Side-chain substitutions in a minibinder against a bacterial KH domain-containing protein

The target was a KH domain-containing protein from a candidate division WOR-3 bacterium.

Target sequence: MEEIKKEEKTTEELSAEEIAAMKGEIERVVKEFLSWLGVRGKVDIKDQEGGFYVNCRMKAMAGFLIGKKGNTLRAMECLVKEMVRKKYPNLPPLLLDISGYRMRRVHFLQKKALAIARVVMETKREMAFDFLTPRELKIVADALANTKEVKIWTIGSGPKVQVVIAPNP

Starting minibinder sequence: RKKRLLRKAKRAVKKARKKGDDNVIESLIYAMKQLIAYNNEGFDSEEFDFDEFLFMLFSRAGDKPDELFDWLLDRLLD

Modelled complex:
């Protein structure tokens, strides 16, 4: 028998009291991790795009916690999400960030996707984007959702795939 | 099942404690990765470096790696 999956809600589907309680638990869990790491940092939580954007501002260890292409930060995020979901199974999507690193990456991907799409529409020739993770592919796909003149194509399988932006006939 | 994975993890840690301290940290990381993988299909993805993050946590726990492991278990499992 399959285990019942947890169901997420959006912050728009929750009461103000539920949101405040969830933010409190998120802050508590994140601060406990920072304590174990011996790191001083401030935790800011914002409602963003139906979920929580959690940014830890710190001077020391930011690069180590981020890791190569954010891989270490994403592992920390995974644990934070699981710990908070234990208490709040309907936790909305949660994005954990260190000093704005991930938000800069998101903005970069969005800008690059739109720029390449414009070139593709002008030249009618496909262009390779980059090898992207599933999360990064979703960011690019969402950025191009309203650009009907292009389509996204992937090559390969595994943790990262080659992404191509092509004309849509 | 979660309960089977938890029993496996606890048994592995108990075995590592009998062998020596260096194996305890390695076993705690291994056990925790197994529990995390149970809840995440993308566990082996290059996107998530659990080895590095857990090593950082346990390395900075000082002389309290068992206390950190218990804290993680308490927060991650029912």
């Amino acid at each position: 028998m399959e285990e019942i999956k947890k169901e997420e809600k959006t912050t728009e589907e929750l009461s103000a009291e539920e949101i405040a309680a969830m933010k409190g638990e998120i802050e508590r869990v994140v601060k406990e991790f920072l304590s174990w790491l011996g790191v001083r940092g401030k935790v800011d939580i914002k409602d963003q795009e139906g979920g929580f954007y959690v940014n830890c501002r710190m001077k020391a260890m930011a690069g180590f916690l981020i890791g190569k292409k954010g891989n270490t930060l994403r592992a920390m995020e995974c644990l934070v999400k699981e710990m908070v979901r234990k208490k709040y199974p309907n936790l909305p999507p949660l994005l954990l960030d260190i000093s704005g690193y991930r938000m800069r990456r998101v903005h970069f991907l969005q800008k690059k996707a739109l720029a390449i799409a414009r070139v593709v529409m002008e030249t009618k020739r496909e262009m390779a984007f980059d090898f992207l993770t599933p999360r990064e592919l979703k960011i690019v796909a969402d950025a191009l959702a309203n650009t009907k003149e292009v389509k996204i194509w992937t090559i390969g399988s595994g943790p990262k795939v080659q992404v191509v932006i092509a004309p849509n006939p | 099942r979660k309960k089977r994975l938890l029993r496996k993890a606890k048994r592995a840690v108990k075995k590592a404690r009998k062998k020596g301290d260096d194996n305890v940290i390695e076993s705690l990381i291994y056990a925790m990765k197994q529990l995390i993988a149970y809840n995440n299909e993308g566990f082996d993805s290059e996107e998530f470096d659990f080895d590095e993050f857990l090593f950082m946590l346990f390395s900075r726990a000082g002389d309290k790696p068992d206390e950190l492991f218990d804290w993680l278990l308490d927060r991650l499992l029912d």

All structures and binding effects were computed rather than measured, and may be mistaken.

(1) The first round put valine in place of Leu35, in the binder's second helix. Against the starting design, this variant won on predicted affinity. Neither side chain kept a stable contact with the target, although elsewhere binder Glu46 settled against target Pro159 and binder Met56 left target Met61. These shifts did not clearly explain the gain. The variant became the template, the design on which further mutations were made.

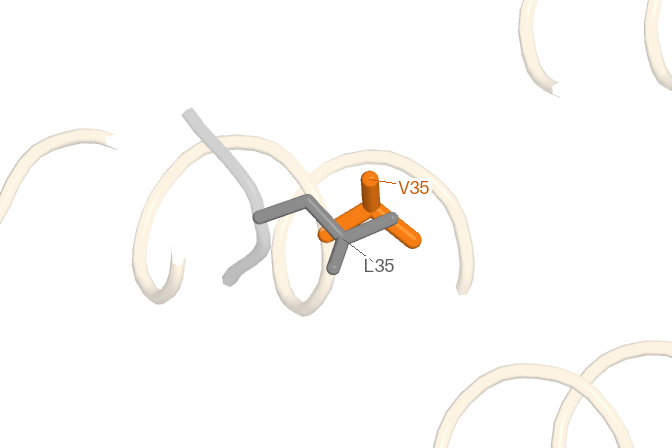
Valine (orange) in place of binder Leu35 (gray), with no target residue, otherwise blue in close-ups, near enough to be drawn. Dashes in these pictures mark polar contacts in a single prediction; some don't hold up in repeat predictions, and the text doesn't count them.

(2) Leucine in place of Asn39, in helix 2, was combined with serine in place of Glu52, in helix 3. What the pair did to modelled binding was improve it. Position 39 gave up a marginal contact with target Glu82, while position 52 still only grazed target Thr72. Binder Glu47 gained packing and a salt bridge with target Arg74, which may have outweighed a lost backbone hydrogen bond between binder Asp74 and target Lys86. Neither mutation could be credited alone, and both entered the template.

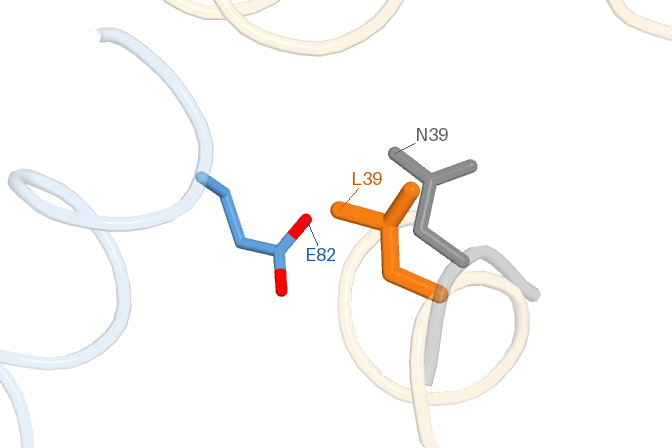
Leucine in place of binder Asn39, beside target Glu82.

(3) Introduced together, valine in place of Met32 and aspartate in place of Glu47 were neutral for predicted binding. Position 32, in helix 2, lay off the interface. In the following loop, the shorter aspartate kept the backbone hydrogen bond to target Arg74 but lost the packing and salt bridge. A new hydrogen bond from binder Asn40 to target Glu82 possibly compensated. The template was unchanged.

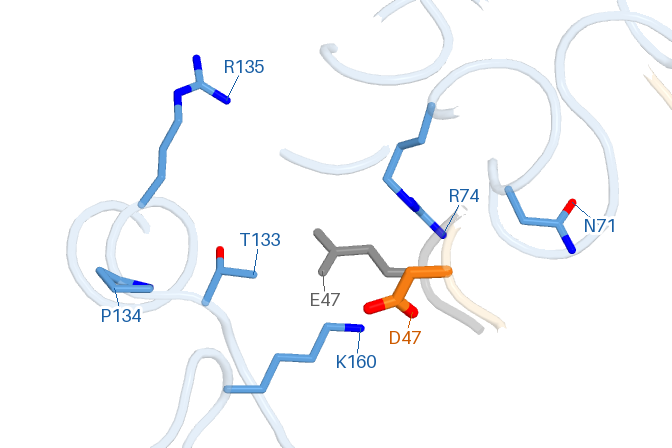
Aspartate in place of binder Glu47, with target residues including Asn71, Arg74 and Arg135.

(4) This round placed leucine at the loop position held by Phe48 and aspartate in place of Leu76, in helix 4. In a word, the prediction was worse. Leucine still lay against target Arg74 but no longer reached Cys78. Aspartate lost the packing with target Leu79 and Met83 and the backbone hydrogen bond to Lys86. Either loss of nonpolar contact could have been responsible, and both mutations were discarded.

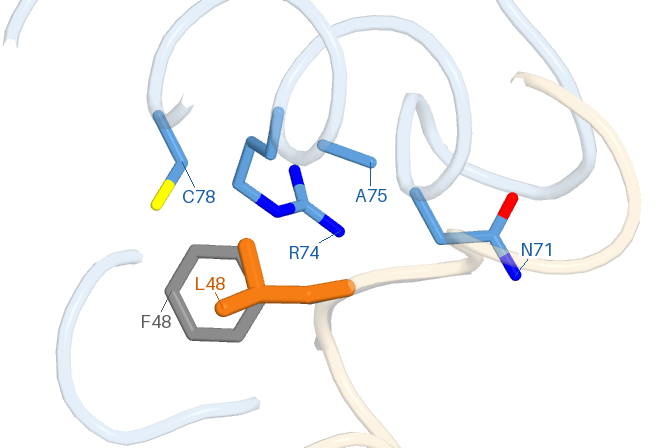
Leucine in place of binder Phe48, with target Asn71, Arg74, Ala75 and Cys78.

(5) With arginine in place of Lys2, in helix 1, the binder tied with the template on computed affinity. The lysine had sat near the similarly charged target Lys86, and arginine, also positive, only brushed that residue. Binder Glu47 lost its salt bridge to target Arg74 at no evident cost. Lysine was retained.

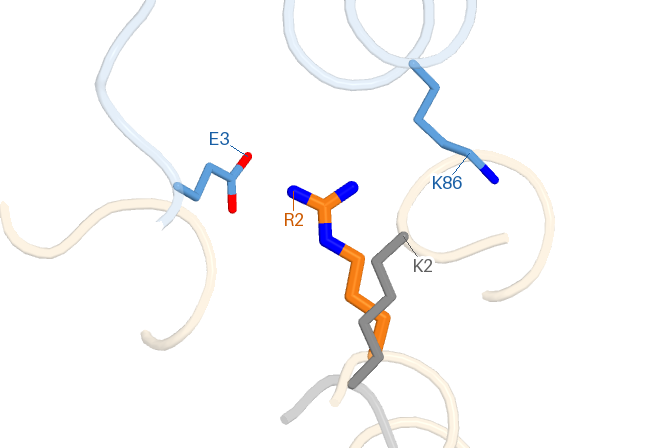
Arginine in place of binder Lys2, with target Glu3 and Lys86.

(6) Helix 3 received tryptophan in place of Phe50 and glutamine in place of Phe53. Their effect was to reduce predicted binding greatly. Tryptophan preserved the contacts with target Ala75, Cys78 and Leu79. Phe53, however, had nestled among target Phe33, Leu65, Thr72, Met76 and Leu79, whereas glutamine lay against target Asn71 and Ala75 and hydrogen-bonded to Thr72. The binder's loop also lost backbone hydrogen bonds to target Asn71 and Arg74. Vacating a largely hydrophobic pocket seemed the likelier cause, although the mutations were not separated. Neither was kept.

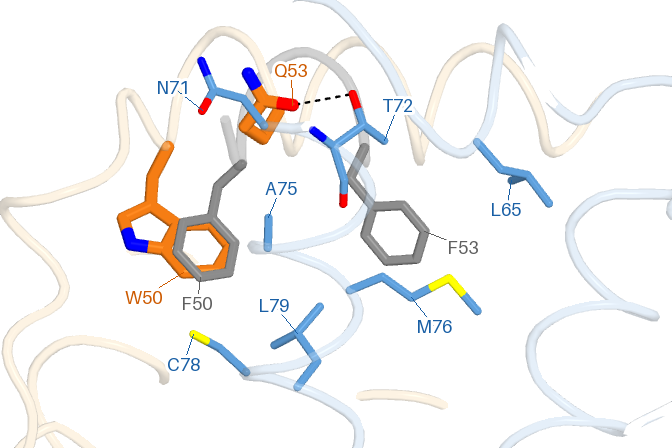
Glutamine in place of binder Phe53 and tryptophan in place of Phe50, with target Leu65, Asn71, Thr72, Ala75, Met76, Cys78 and Leu79.

(7) Introduced into helix 4, alanine in place of Leu68 was a neutral change for modelled binding. Alanine rested on target Trp36 as leucine had, and binder Arg60 added a hydrogen bond to the backbone of target Gly38. Contact with the indole apparently required little bulk at this position. The template kept its leucine.

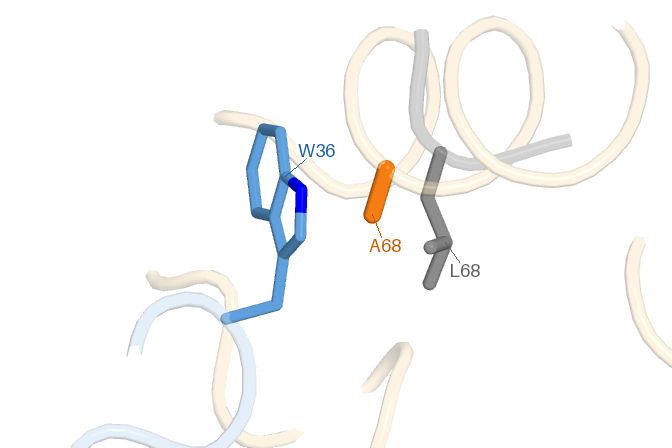
Alanine in place of binder Leu68, beside target Trp36.

(8) For tyrosine in place of Phe50 with leucine in place of the terminal Asp78, the one-word prediction was neutral. Tyrosine covered target Ala75, Cys78 and Leu79 like the original ring, suggesting room for a hydroxyl group, and binder residue 78 stayed at the fringe of target Lys86. Binder Phe43 left target Cys78, and binder Glu47 lost its packing and salt bridge with target Arg74. Neither mutation was adopted.

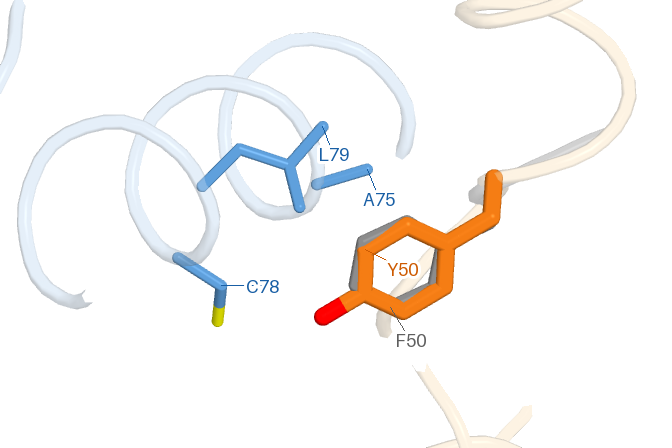
Tyrosine in place of binder Phe50, with target Ala75, Cys78 and Leu79.

(9) The next variant carried serine in place of Arg1, at the amino terminus, and lysine in place of Leu6, in helix 1. Against the template, it won on predicted affinity. Neither position engaged the target consistently before or after, so the contacts offered no explanation. This variant became the template.

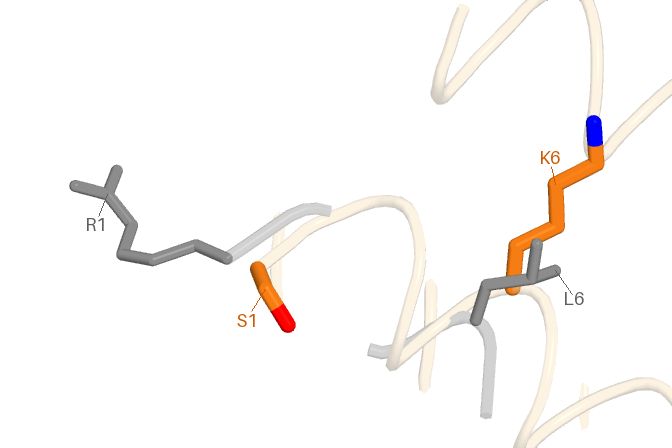
Serine in place of binder Arg1 and lysine in place of Leu6, with no target residue close enough to be drawn.

(10) Glutamine in place of Glu26 and arginine in place of Lys64 together did essentially nothing to computed binding. Position 26, in helix 2, remained clear of the target, and position 64, in the loop before helix 4, skimmed target Trp36 with either basic side chain. Binder Asn40 replaced Phe43 against target Cys78. The template stood.

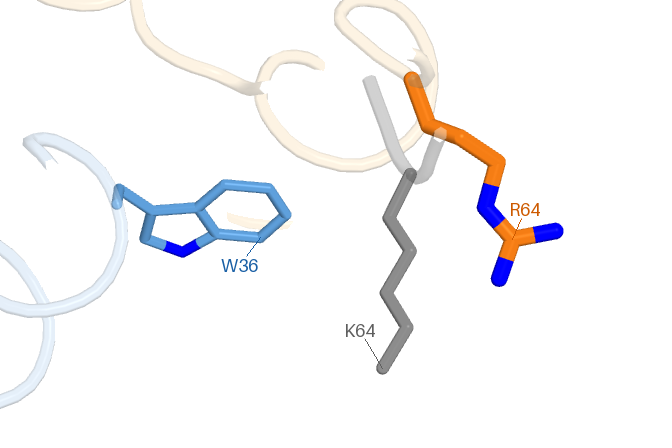
Arginine in place of binder Lys64, beside target Trp36.

(11) Introduced into the loop between helices 2 and 3, glutamate in place of Gly42 and aspartate in place of Phe48 were a setback for predicted binding. Position 42 had no lasting target contact in either form. Aspartate forfeited the ring's packing against target Arg74 and Cys78 and only grazed Asn71, while binder Phe43 and Glu47 also lost their hold on that patch. As in round 4, the ring appeared to help seat the loop, though replacing a flexible glycine could also have mattered. The pair was dropped.

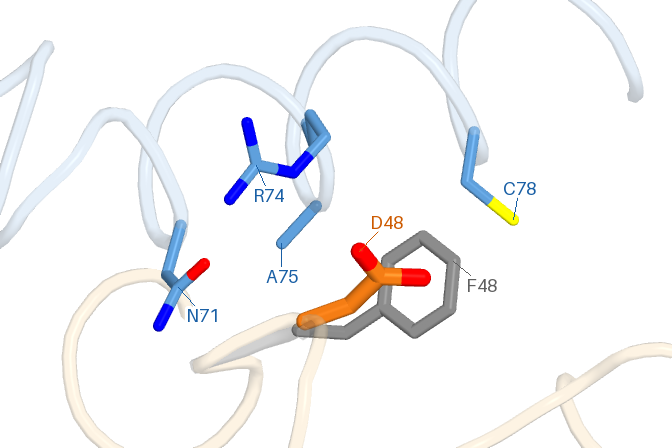
Aspartate in place of binder Phe48, with target Asn71, Arg74, Ala75 and Cys78.

(12) Proline in place of Glu41, in the same loop, accompanied isoleucine in place of Met56, in helix 3. The modelled result could be summed up as neutral. Position 41 stayed off the interface. Methionine had spanned target Met61, Phe64 and Leu65, whereas the shorter, branched isoleucine reached only Phe64. Binder Trp71 lost its hydrogen bond to target Glu32, but new ones from binder Asn40 and Arg60, to target Glu82 and Gly38 respectively, may have offset the losses. The template was retained.

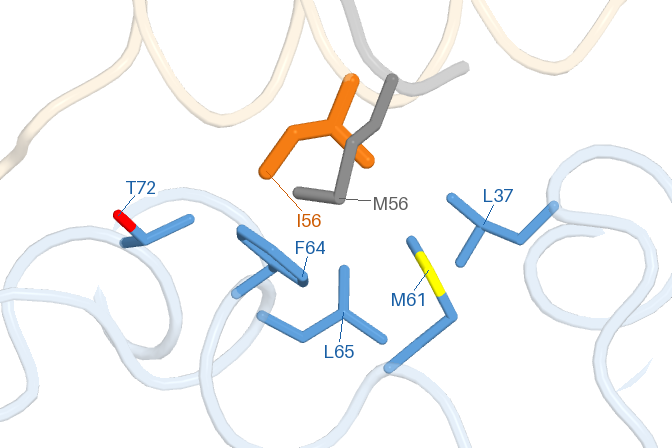
Isoleucine in place of binder Met56, with target Leu37, Met61, Phe64, Leu65 and Thr72.

(13) A variant combining arginine in place of Lys64 with alanine in place of Leu68 tied with the template on expected affinity. Arginine now leaned on target Trp36, which lysine had scarcely reached, and alanine maintained leucine's contact there. Binder Leu57 joined them, while binder Met56 left target Met61. Additional contact around the tryptophan thus brought no net benefit, and neither mutation was carried forward.

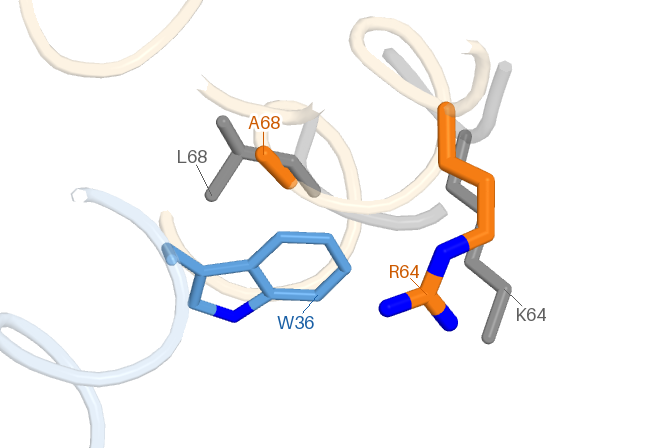
Alanine in place of binder Leu68 and arginine in place of Lys64, with target Trp36.

(14) Arginine in place of Phe50 was paired with leucine in place of Met56. What this did to predicted binding was reduce it. Leucine kept methionine's partners and added target Leu37. Arginine hardly reached target Ala75 and abandoned Cys78 and Leu79, and binder Phe48 also slipped off target Cys78. A charged side chain probably suited this nonpolar patch poorly, although its effect was not isolated. The template was unchanged.

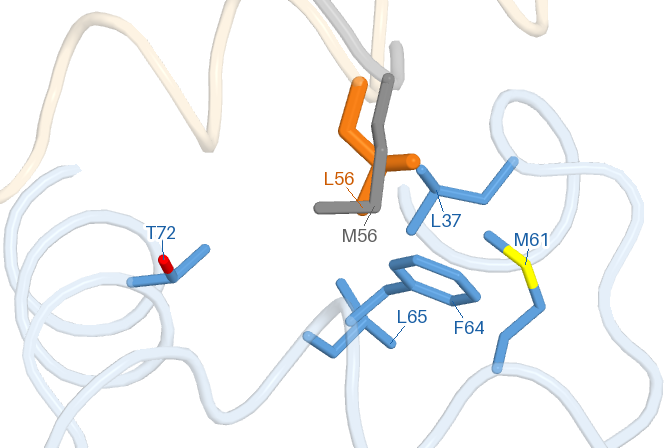
Leucine in place of binder Met56, with target Leu37, Met61, Phe64, Leu65 and Thr72.

(15) Brought into the template together, proline in place of Glu41 and aspartate in place of Glu47 were neutral for computed binding. Position 41 again held no stable contact, and aspartate lost the packing against target Arg74 while preserving the backbone hydrogen bond. Taken with round 3, this suggested that glutamate's extra length was dispensable. Neither mutation was kept.

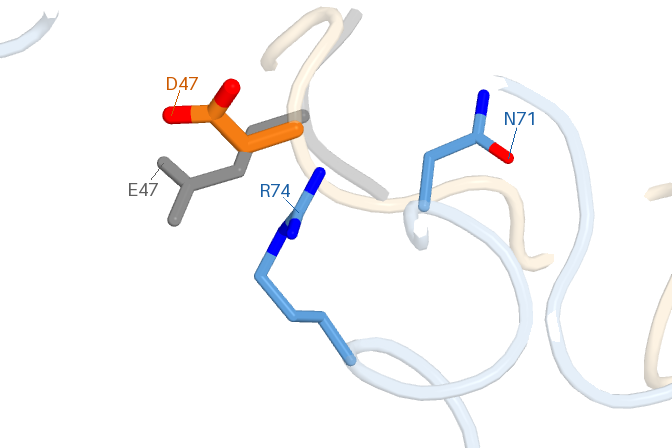
Aspartate in place of binder Glu47, with target Asn71 and Arg74.

(16) Helix 4 received valine in place of Leu68 and histidine in place of Trp71. In a word, the predicted effect was neutral. Valine stayed against target Trp36. Histidine kept the hydrogen bond to target Glu32 and the contact with Trp36, but lost the packing against target Glu32, Phe33 and Met83. A smaller hydrogen-bonding ring seemed sufficient, perhaps helped by binder Leu72 meeting target Met83 and a new salt bridge from binder Glu47 to target Arg135. The template stood.

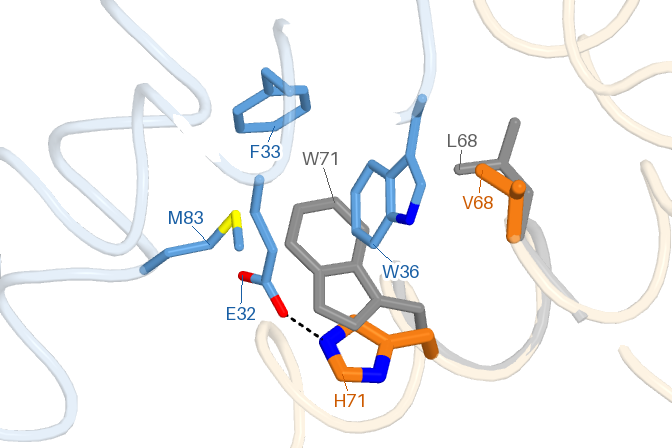
Histidine in place of binder Trp71 and valine in place of Leu68, with target Glu32, Phe33, Trp36 and Met83.

The best design was the template from round 9, which carried Ser1, Lys6, Val35, Leu39 and Ser52 and was predicted to bind far better than the starting design, with a confidently modelled interface.

Final sequence: SKKRLKRKAKRAVKKARKKGDDNVIESLIYAMKQVIAYLNEGFDSEEFDFDSFLFMLFSRAGDKPDELFDWLLDRLLD

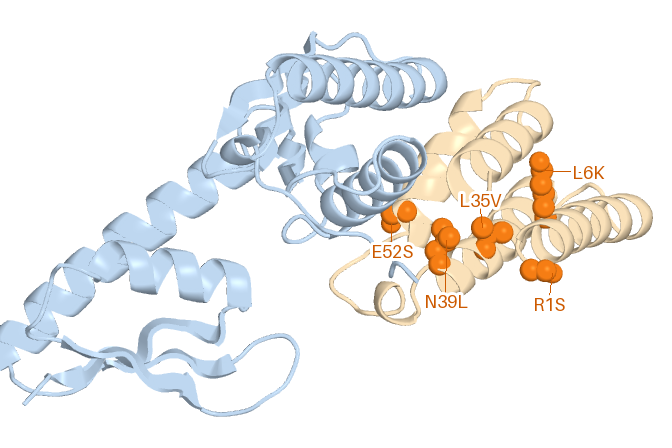
The final complex, with the target in pale blue, the binder in pale orange and the side chains that differ from the start as orange spheres.

None of the retained mutations made firm contact with the target, so their benefit was presumably indirect. At the interface itself, the predictions favored preserving a nonpolar core: binder Phe53 in the pocket lined by target Phe33, Leu65, Met76 and Leu79, phenylalanine or tyrosine at position 50 over target Ala75, Cys78 and Leu79, binder Phe48 against target Arg74 and Cys78, and binder Leu76 against target Leu79 and Met83. Each of these assignments rested on paired mutations.

Around that core, the predictions tolerated smaller nonpolar residues at binder position 68, isoleucine at 56, histidine at 71 and either acidic residue at 47, where the backbone hydrogen bond to target Arg74 survived the exchange. They argued against polar or charged side chains at binder positions 48, 50, 53 and 76, since every variant that lost predicted affinity carried such a substitution.